Designing an antibody against a Flavobacteriaceae HTH psq-type domain

The target (residues unprefixed) is an HTH psq-type domain-containing protein from Flavobacteriaceae: MNTGKKSYQKVTLETKLFVVDQILNGQVSTNFASKKYDVPRTTISYWIRKYSTLVQQNTGMSKNDEIKV

The starting antibody Fv (heavy chain H:, light chain L:, each numbered sequentially): VH: QVQLVQSGAEVKKPGASVKVSCKASGYTFTSYDYHWVRQAPGQGLEWMGTIDPKINIKNYAQKFQGRVSMTRDTSTSTVYMELSSLRYEDTAVYYCARTLEVDDDDDGVAVTDGLGYWGQGTLVTVSS VL: QSVLTQPASVSGSPGQSITISCTGTSSDIDDDDVVSWYQQHPGKAPKLMIYEVSKRASGVSSRFSGSKSGNTASLTISGLQAEDEADYYCFSYTLNLGYVFGGGTKLTVL

The predicted pose of the binder on its target:
């Protein structure tokens, strides 16, 4: 039961990709991103594992990738 | 009740392709990641790739890059794995698996990569 | 062959404790712990035992525990029972290869 759980602002896909890009380029740490976006470090690490290939290959999204911005 | 039900066993010739399905039920299909894992007879588990069906992002093991395609059909709550240019060493049981915890999309909730739920496996035999 | 190295086999007697190791190489990008452990009985699908290094999956006996030190994760099974006889695999993420299973460890209960 989620009783007492606050409503969080949604983190958009665009923001997740931006955060991953910043971390991979050494601009921010996972700890800093975790605090700034109020998400656990494990979630930041998961974004890195999921999105790193996409971020490193291309910032442009195609319809075939079905990544929403 | 979470269930992952895979398509039945297949016998294929070298050079053919196989497409294995994994139908999810008992939960919101698009809220989890799905992994494909295979196991050749007498061998260990081998990770093949993952798909996020909500945004259709896929990551394939380098070994299978160019031969594997992972897709999904949200209307039937089904993920698919297709392996082409089959060889004798592709004979294996192929499993789909779902991650244990849910990410509330775009909310930044913690997610784990533990594979908490597994399909029953699909034997694919490559034989001439 | 796997970059995650497990012993091929371990054995123990009923009531003993045993530990299965899983050793990888260092990673510089992901400082989070994603190691999970799977039990597989012959002819069955794998079963998740431990995730995030040390967390037990729902319904898993407290006899199973996980830990990590440096590049080595460990699965410890205390109070060995006959039904613990199975193959055990670690699973983790690597920067170079993505997700990878360890080579597997056959546990024999004598």
């Amino acid at each position: 039961m989620n009783t007492g759980k606050k409503s969080y602002q949604k983190v958009t896909l665009e923001t997740k990709l931006f955060v991953v890009d910043q971390i991979l380029n050494g601009q921010v740490s996972t700890n800093f991103a975790s605090k700034k976006y109020d998400v656990p470090r494990t979630t930041i690490s998961y974004w890195i594992r999921k999105y790193s290939t996409l971020v490193q290959q291309n910032t442009g999204m195609s319809k075939n990738d079905e990544i929403k911005v | 009740q979470v269930q992952l039900v895979q398509s039945g066993a297949e016998v294929k010739k070298p050079g053919a392709s196989v497409k294995v399905s994994c139908k999810a039920s008992g939960y919101t299909f698009t809220s989890y990641d799905y992994h494909w894992v295979r196991q050749a007879p007498g061998q260990g588990l081998e990770w093949m790739g993952t798909i996020d069906p909500k945004i259709n992002i896929k990551n394939y093991a380098q070994k299978f890059q160019g031969r594997v395609s992972m897709t999904r059909d949200t209307s039937t709550s089904t993920v698919y794995m297709e392996l082409s240019s089959l060889r004798y060493e592709d004979t294996a049981v192929y499993y789909c698996a779902r991650t244990l915890e849910v990410d509330d999309d775009d909310d930044g909730v913690a997610v784990t990569d533990g594979l908490g739920y597994w399909g029953q496996g699909t034997l694919v035999t490559v034989s001439s | 062959q796997s970059v995650l190295t497990q012993p091929a086999s371990v054995s123990g007697s009923p009531g003993q404790s045993i530990t299965i190791s899983c050793t990888g190489t260092s990673s510089d990008i992901d400082d989070d712990d994603v190691v999970s452990w799977y039990q597989q009985h012959p002819g069955k699908a794998p079963k998740l035992m431990i995730y995030e290094v040390s967390k037990r999956a729902s319904g898993v006996s407290s006899r199973f525990s996980g830990s990590k030190s440096g590049n080595t994760a460990s699965l410890t099974i205390s109070g060995l029972q006959a039904e613990d006889e199975a193959d055990y695999y670690c699973f983790s993420y690597t920067l170079n290869l993505g997700y990878v299973f360890g080579g597997g460890t056959k546990l024999t209960v004598l």

All structures and binding outcomes here are computed, and none has been measured.

Problem: The start has no reliable pose. What follows from V to T at position H:102 and Y to W at L:93?

Solution: The mutant ranks about level and still lacks a dependable pose. The start remains the working design.

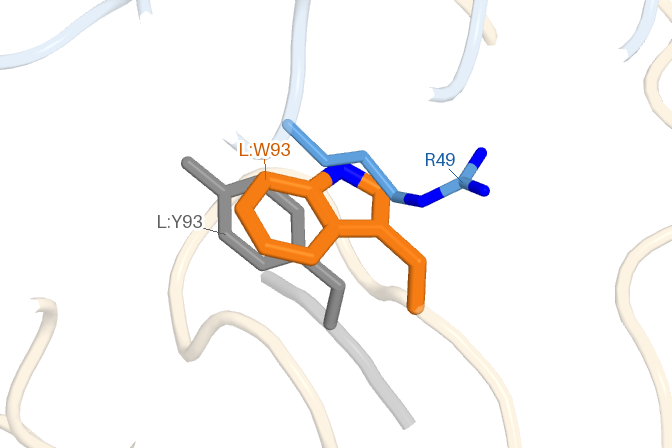
Y to W at L:93 beside R49, with old side chains gray, new ones orange and the target blue. Here and below, any dashes link polar atoms that lie close in one sampled model; the text goes by what most predictions agree on, which may be fewer bonds.

Problem: What about N to R at H:56 and D to Y at L:31, neither with known contacts?

Solution: Predicted binding is essentially unchanged, no convincing pose emerges, and the start stays.

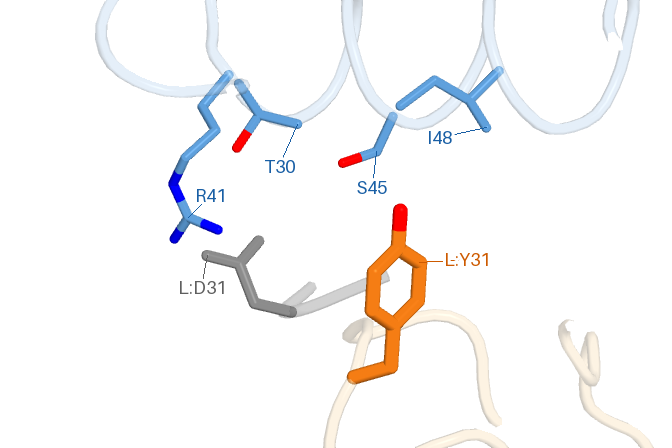
D to Y at L:31, with T30, R41, S45 and I48.

Problem: What happens with D to P at H:107, A to R at H:110, D to W at L:31 and V to A at L:34?

Solution: The modelled interface improves greatly, making this the working design. H:P107, in CDR-H3, rests against the target's loop residues Y8, V11 and V39, while L:A34 meets R49. The other two make no lasting contact. Proline plausibly suits this nonpolar patch better than a charge, though no substitution is tested alone.

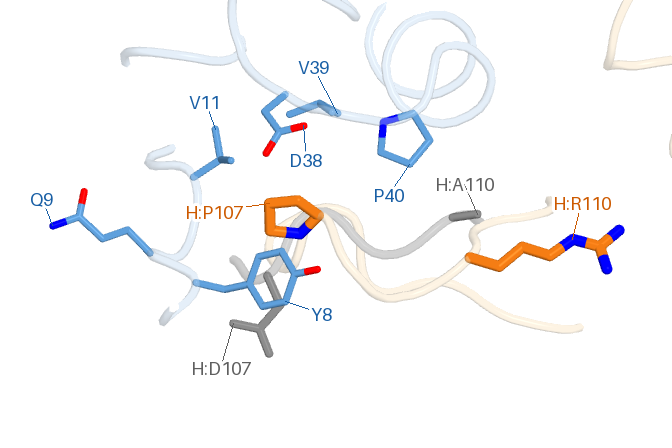
D to P at H:107 and A to R at H:110, with Y8, V11 and V39.

Problem: H:V102 lies against Y46, H:P107 covers the loop patch, and L:D33 pairs with R41 and contacts T42 and S45. How does V to I at H:102, P to W at H:107 and D to S at L:33 fare?

Solution: It ranks far lower, and the pose becomes unreliable. Tryptophan may be too bulky, and serine cannot balance R41's charge.

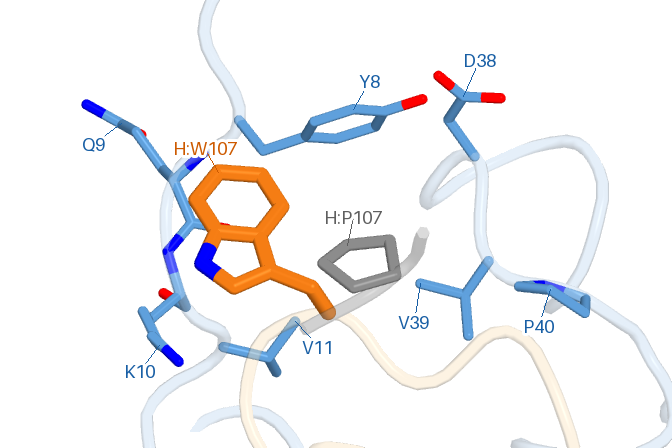
P to W at H:107, with Y8, V11 and V39.

Problem: H:D104 engages K16, Y46, W47 and Y51, while H:V111 sits against T43 and Y46. What comes of D to E at H:104 and V to E at H:111?

Solution: The pair is predicted to weaken binding. The pose moves, H:E104 loses hold, and H:E111 takes over the salt bridge to K16. Keeping the charge apparently does not preserve the fit.

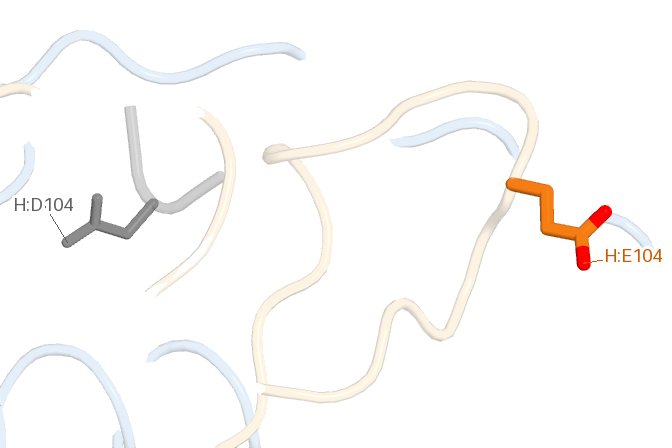
D to E at H:104.

Problem: H:D33 bonds to Y46 and K50, H:D105 meets K10, V11 and K16, L:L95 grazes L24, and L:Y99 leans on R49. What about D to E at H:33, D to I at H:105, L to F at L:95 and Y to W at L:99?

Solution: The modelled interface deteriorates. H:E33 and L:W99 keep their partners and L:F95 stays peripheral, but in the shifted pose H:I105 only brushes K10. Losing the V11 backbone bond and K16 salt bridge is a likely cost.

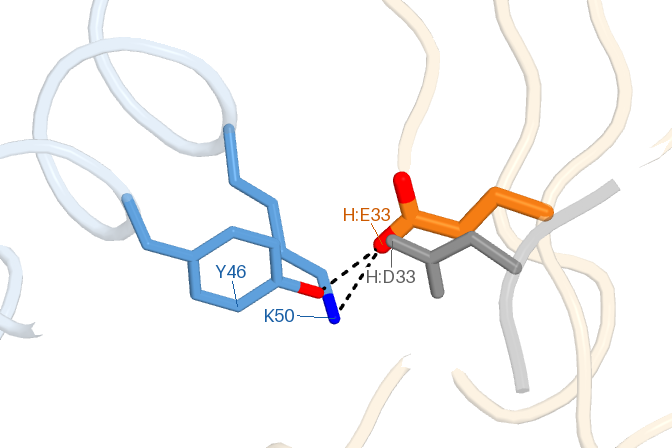
D to E at H:33, with Y46 and K50.

Problem: H:G108 skims Y8, while L:D30 pairs with R49 and L:A34 rests against it. What follows G to P at H:108, D to Y at L:30 and A to P at L:34?

Solution: The mutant ranks lower. H:P108 reaches T43 and Y46, and L:Y30 reaches I48, but the binder shifts and L:P34 scarcely meets R49. The lost salt bridges from L:30 to R49 and H:104 to K16 probably outweigh the gains.

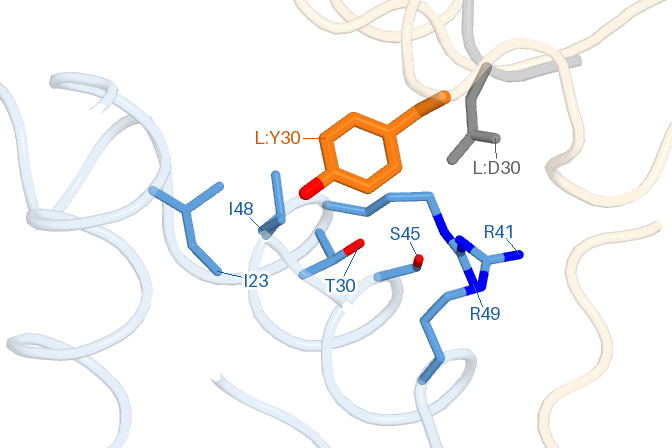
D to Y at L:30, with R41, I48 and R49.

Problem: H:N59 hydrogen-bonds to T53 and the K50 backbone, while L:L95 is at the fringe. What do N to L at H:59 and L to D at L:95 do?

Solution: Predicted binding weakens. L:D95 finds no partner and H:L59 merely grazes R49. Leucine's side chain cannot form hydrogen bonds, which may explain the drop.

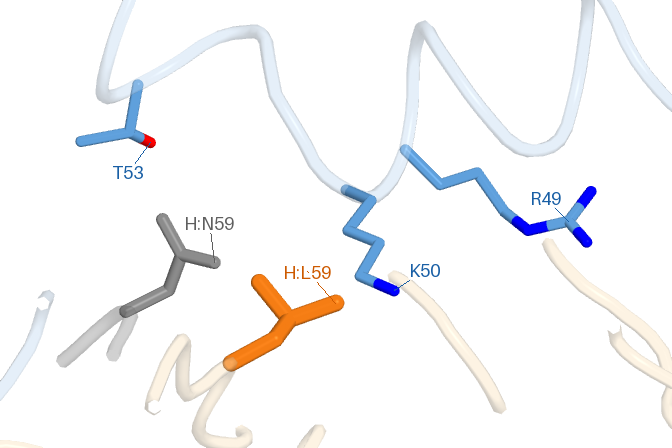
N to L at H:59, with R49, K50 and T53.

Problem: L:W31 has no lasting contact and L:Y93 lies against R49. What about W to D at L:31 and Y to W at L:93?

Solution: This mutant ranks higher and becomes the working design. L:W93 spans I48 and R49, and the restored L:D31 lightly touches T30, N31 and R41. The broader ring may help now that there is a pose to support it, although some heavy-chain hydrogen bonds disappear.

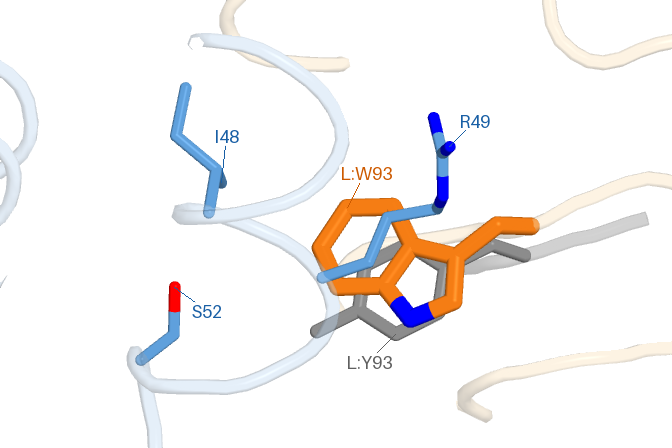
Y to W at L:93, with I48, R49 and S52.

Problem: H:I55 now contacts Y51, H:V102 contacts Y46, and H:R110 brushes T42. What results from I to E at H:55, V to T at H:102 and R to E at H:110?

Solution: The trio is predicted to strengthen binding and gives the next working design. H:E55 skims L13, H:T102 keeps Y46, H:E110 settles against P40, and H:D104 gains a salt bridge to K50. Extra negative charge may suit this basic surface, though neither glutamate forms a salt bridge itself.

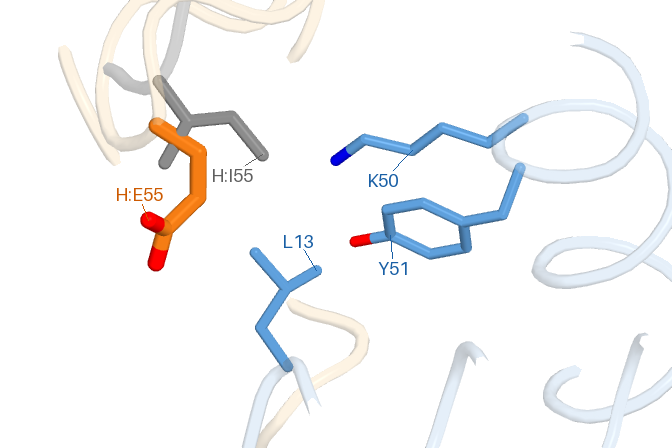
I to E at H:55, with L13, K50 and Y51.

Problem: H:D33 bonds to Y46 and K50, and H:N59 to the K50 backbone. How does D to K at H:33 with N to K at H:59 fare?

Solution: The modelled interface deteriorates sharply. The pose shifts, with H:K59 bonding to T53 and H:K33 hardly reaching Y46. Positive charges near K50 probably repel it.

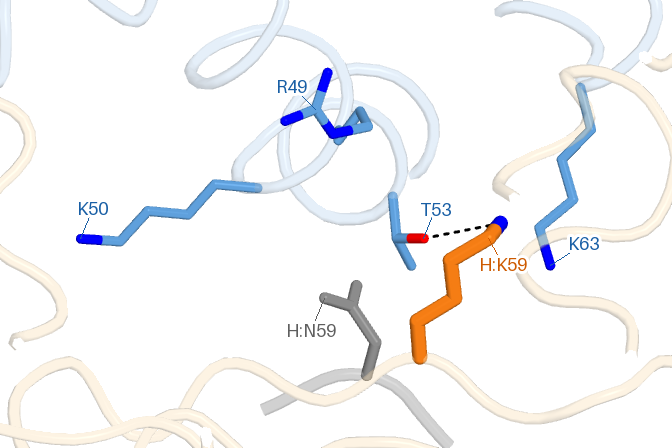
N to K at H:59, with R49, K50 and T53.

Problem: H:D113 lies against Y46 and pairs with R49, which L:A34 also touches. What about D to N at H:113 and A to M at L:34?

Solution: The mutant ranks much lower. L:M34 still meets R49, but neutral H:N113 loses the salt bridge, and H:D104 loses bonds to W47, K50 and Y51. Missing charge and added bulk could both contribute.

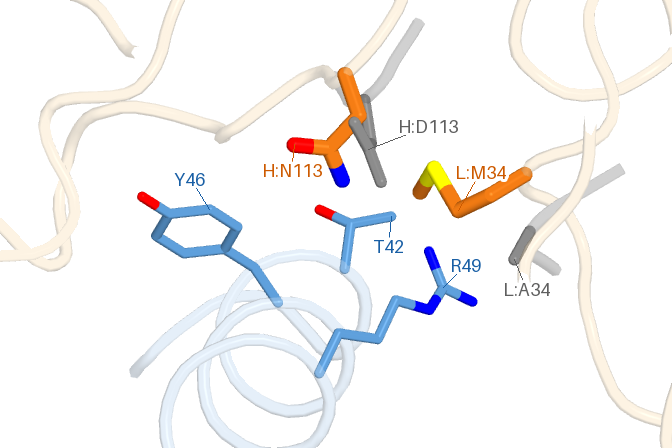
D to N at H:113 and A to M at L:34, with T42, Y46 and R49.

Problem: H:N59 holds the K50 backbone and L:Y99 flanks R49. What follows N to G at H:59 and Y to M at L:99?

Solution: Predicted binding weakens greatly. Neither new residue keeps a contact, and the binder shifts. Removing a hydrogen-bonding amide and an aromatic ring likely loosens the grip on this helix.

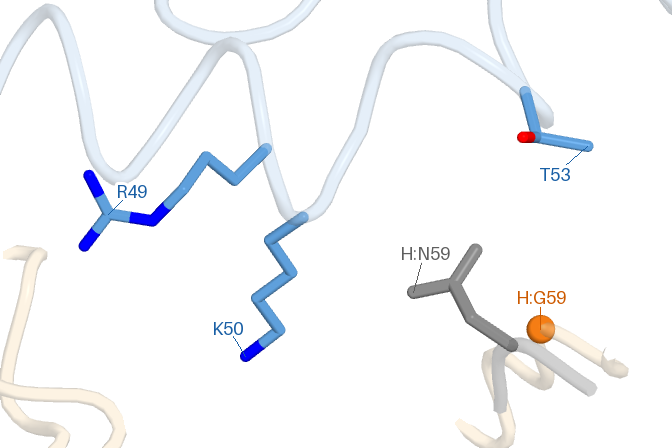
N to G at H:59, with R49, K50 and T53.

Problem: H:I57 touches L13 and Y51, H:D104 bridges K16 and K50 among aromatic residues, and L:Y99 meets R49. What about I to L at H:57, D to E at H:104 and Y to F at L:99?

Solution: Conservative as these are, the mutant ranks far lower. H:L57 trades L13 for K50 and L54, and L:F99 only grazes R49. H:E104 keeps its salt bridges but not its hydrogen bonds to W47, and CDR-H3 loses V11 and T42. The longer acid may displace the loop.

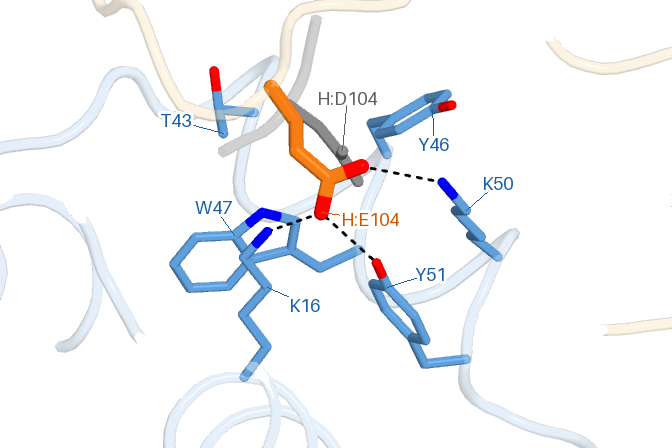
D to E at H:104, with K16, W47, K50 and Y51.

Problem: H:E55 skims L13, H:T102 contacts Y46, and H:P107 covers Y8 and V11. What comes of E to I at H:55, T to V at H:102 and P to D at H:107?

Solution: The modelled interface deteriorates severely, leaving no reliable pose. Earlier designs docked with H:I55 and H:V102, so losing proline is the likeliest cause.

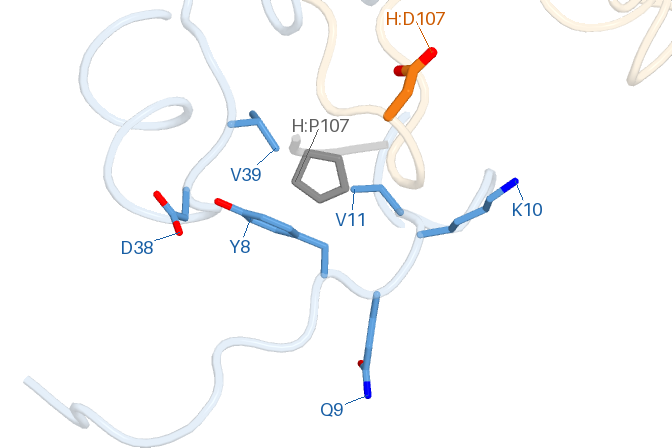
P to D at H:107, with Y8, V11 and V39.

Problem: H:D105 meets K10 and V11, H:D113 and L:Y99 engage R49, and L:D33 pairs with R41. What about D to T at H:105, D to Q at H:113, D to E at L:33 and Y to T at L:99?

Solution: The set is predicted to weaken binding greatly. In a shifted pose, H:T105 loses V11, H:Q113 touches R49 without a salt bridge, L:E33 disengages and L:T99 hardly reaches R49. Looser pairing with both arginines is a plausible cause.

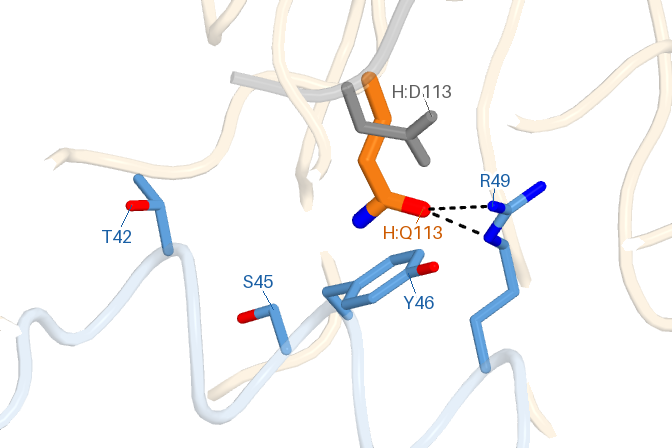
D to Q at H:113, with Y46 and R49.

Problem: H:G108 brushes Y8, H:V109 brushes P40 and T43, and H:D113 pairs with R49. What follows G to S at H:108, V to I at H:109 and D to E at H:113?

Solution: The ranking barely moves, and the working design stays. H:S108 and H:I109 remain peripheral, while H:E113 keeps the salt bridge despite a pose shift. Charge seems to matter more than length at H:113.

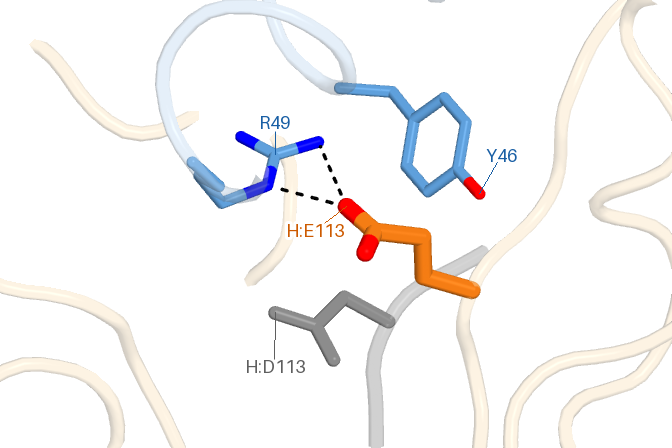
D to E at H:113, with Y46 and R49.

The best design carries E55, T102, P107 and E110 on the heavy chain and A34 and W93 on the light. It ranks far above the start, with a moderately confident predicted interface: VH: QVQLVQSGAEVKKPGASVKVSCKASGYTFTSYDYHWVRQAPGQGLEWMGTIDPKENIKNYAQKFQGRVSMTRDTSTSTVYMELSSLRYEDTAVYYCARTLETDDDDPGVEVTDGLGYWGQGTLVTVSS VL: QSVLTQPASVSGSPGQSITISCTGTSSDIDDDDAVSWYQQHPGKAPKLMIYEVSKRASGVSSRFSGSKSGNTASLTISGLQAEDEADYYCFSWTLNLGYVFGGGTKLTVL

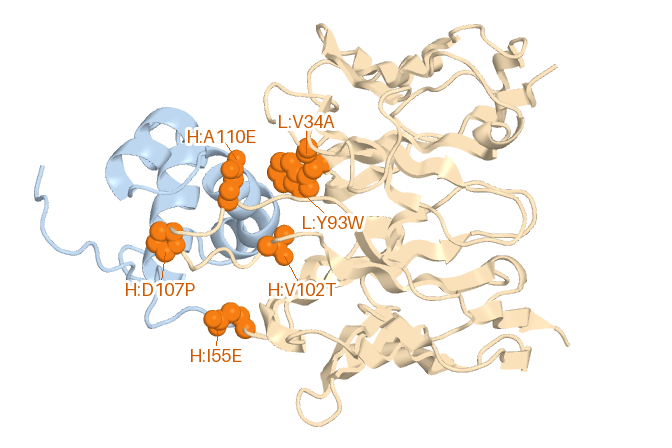
The final complex, with target pale blue, binder pale orange and side chains that differ from the start as orange spheres.

The predictions favor acids facing this target's basic residues: H:D104 at K16 and K50, H:D33 and H:D52 at K50, L:D33 at R41, and D or E at H:113 against R49. They also favor proline at H:107 against Y8 and V11, H:D105 holding the V11 backbone, H:V111 against T43 and Y46, and H:N59 bonding to the K50 backbone. Around R49, they prefer a small L:A34 alongside aromatic L:W93 and L:Y99.

They disfavor lysines near K50, neutral residues at H:113, glutamate at H:104 or L:33, and replacing H:P107. Since substitutions always came in groups, each single-position preference remains an inference.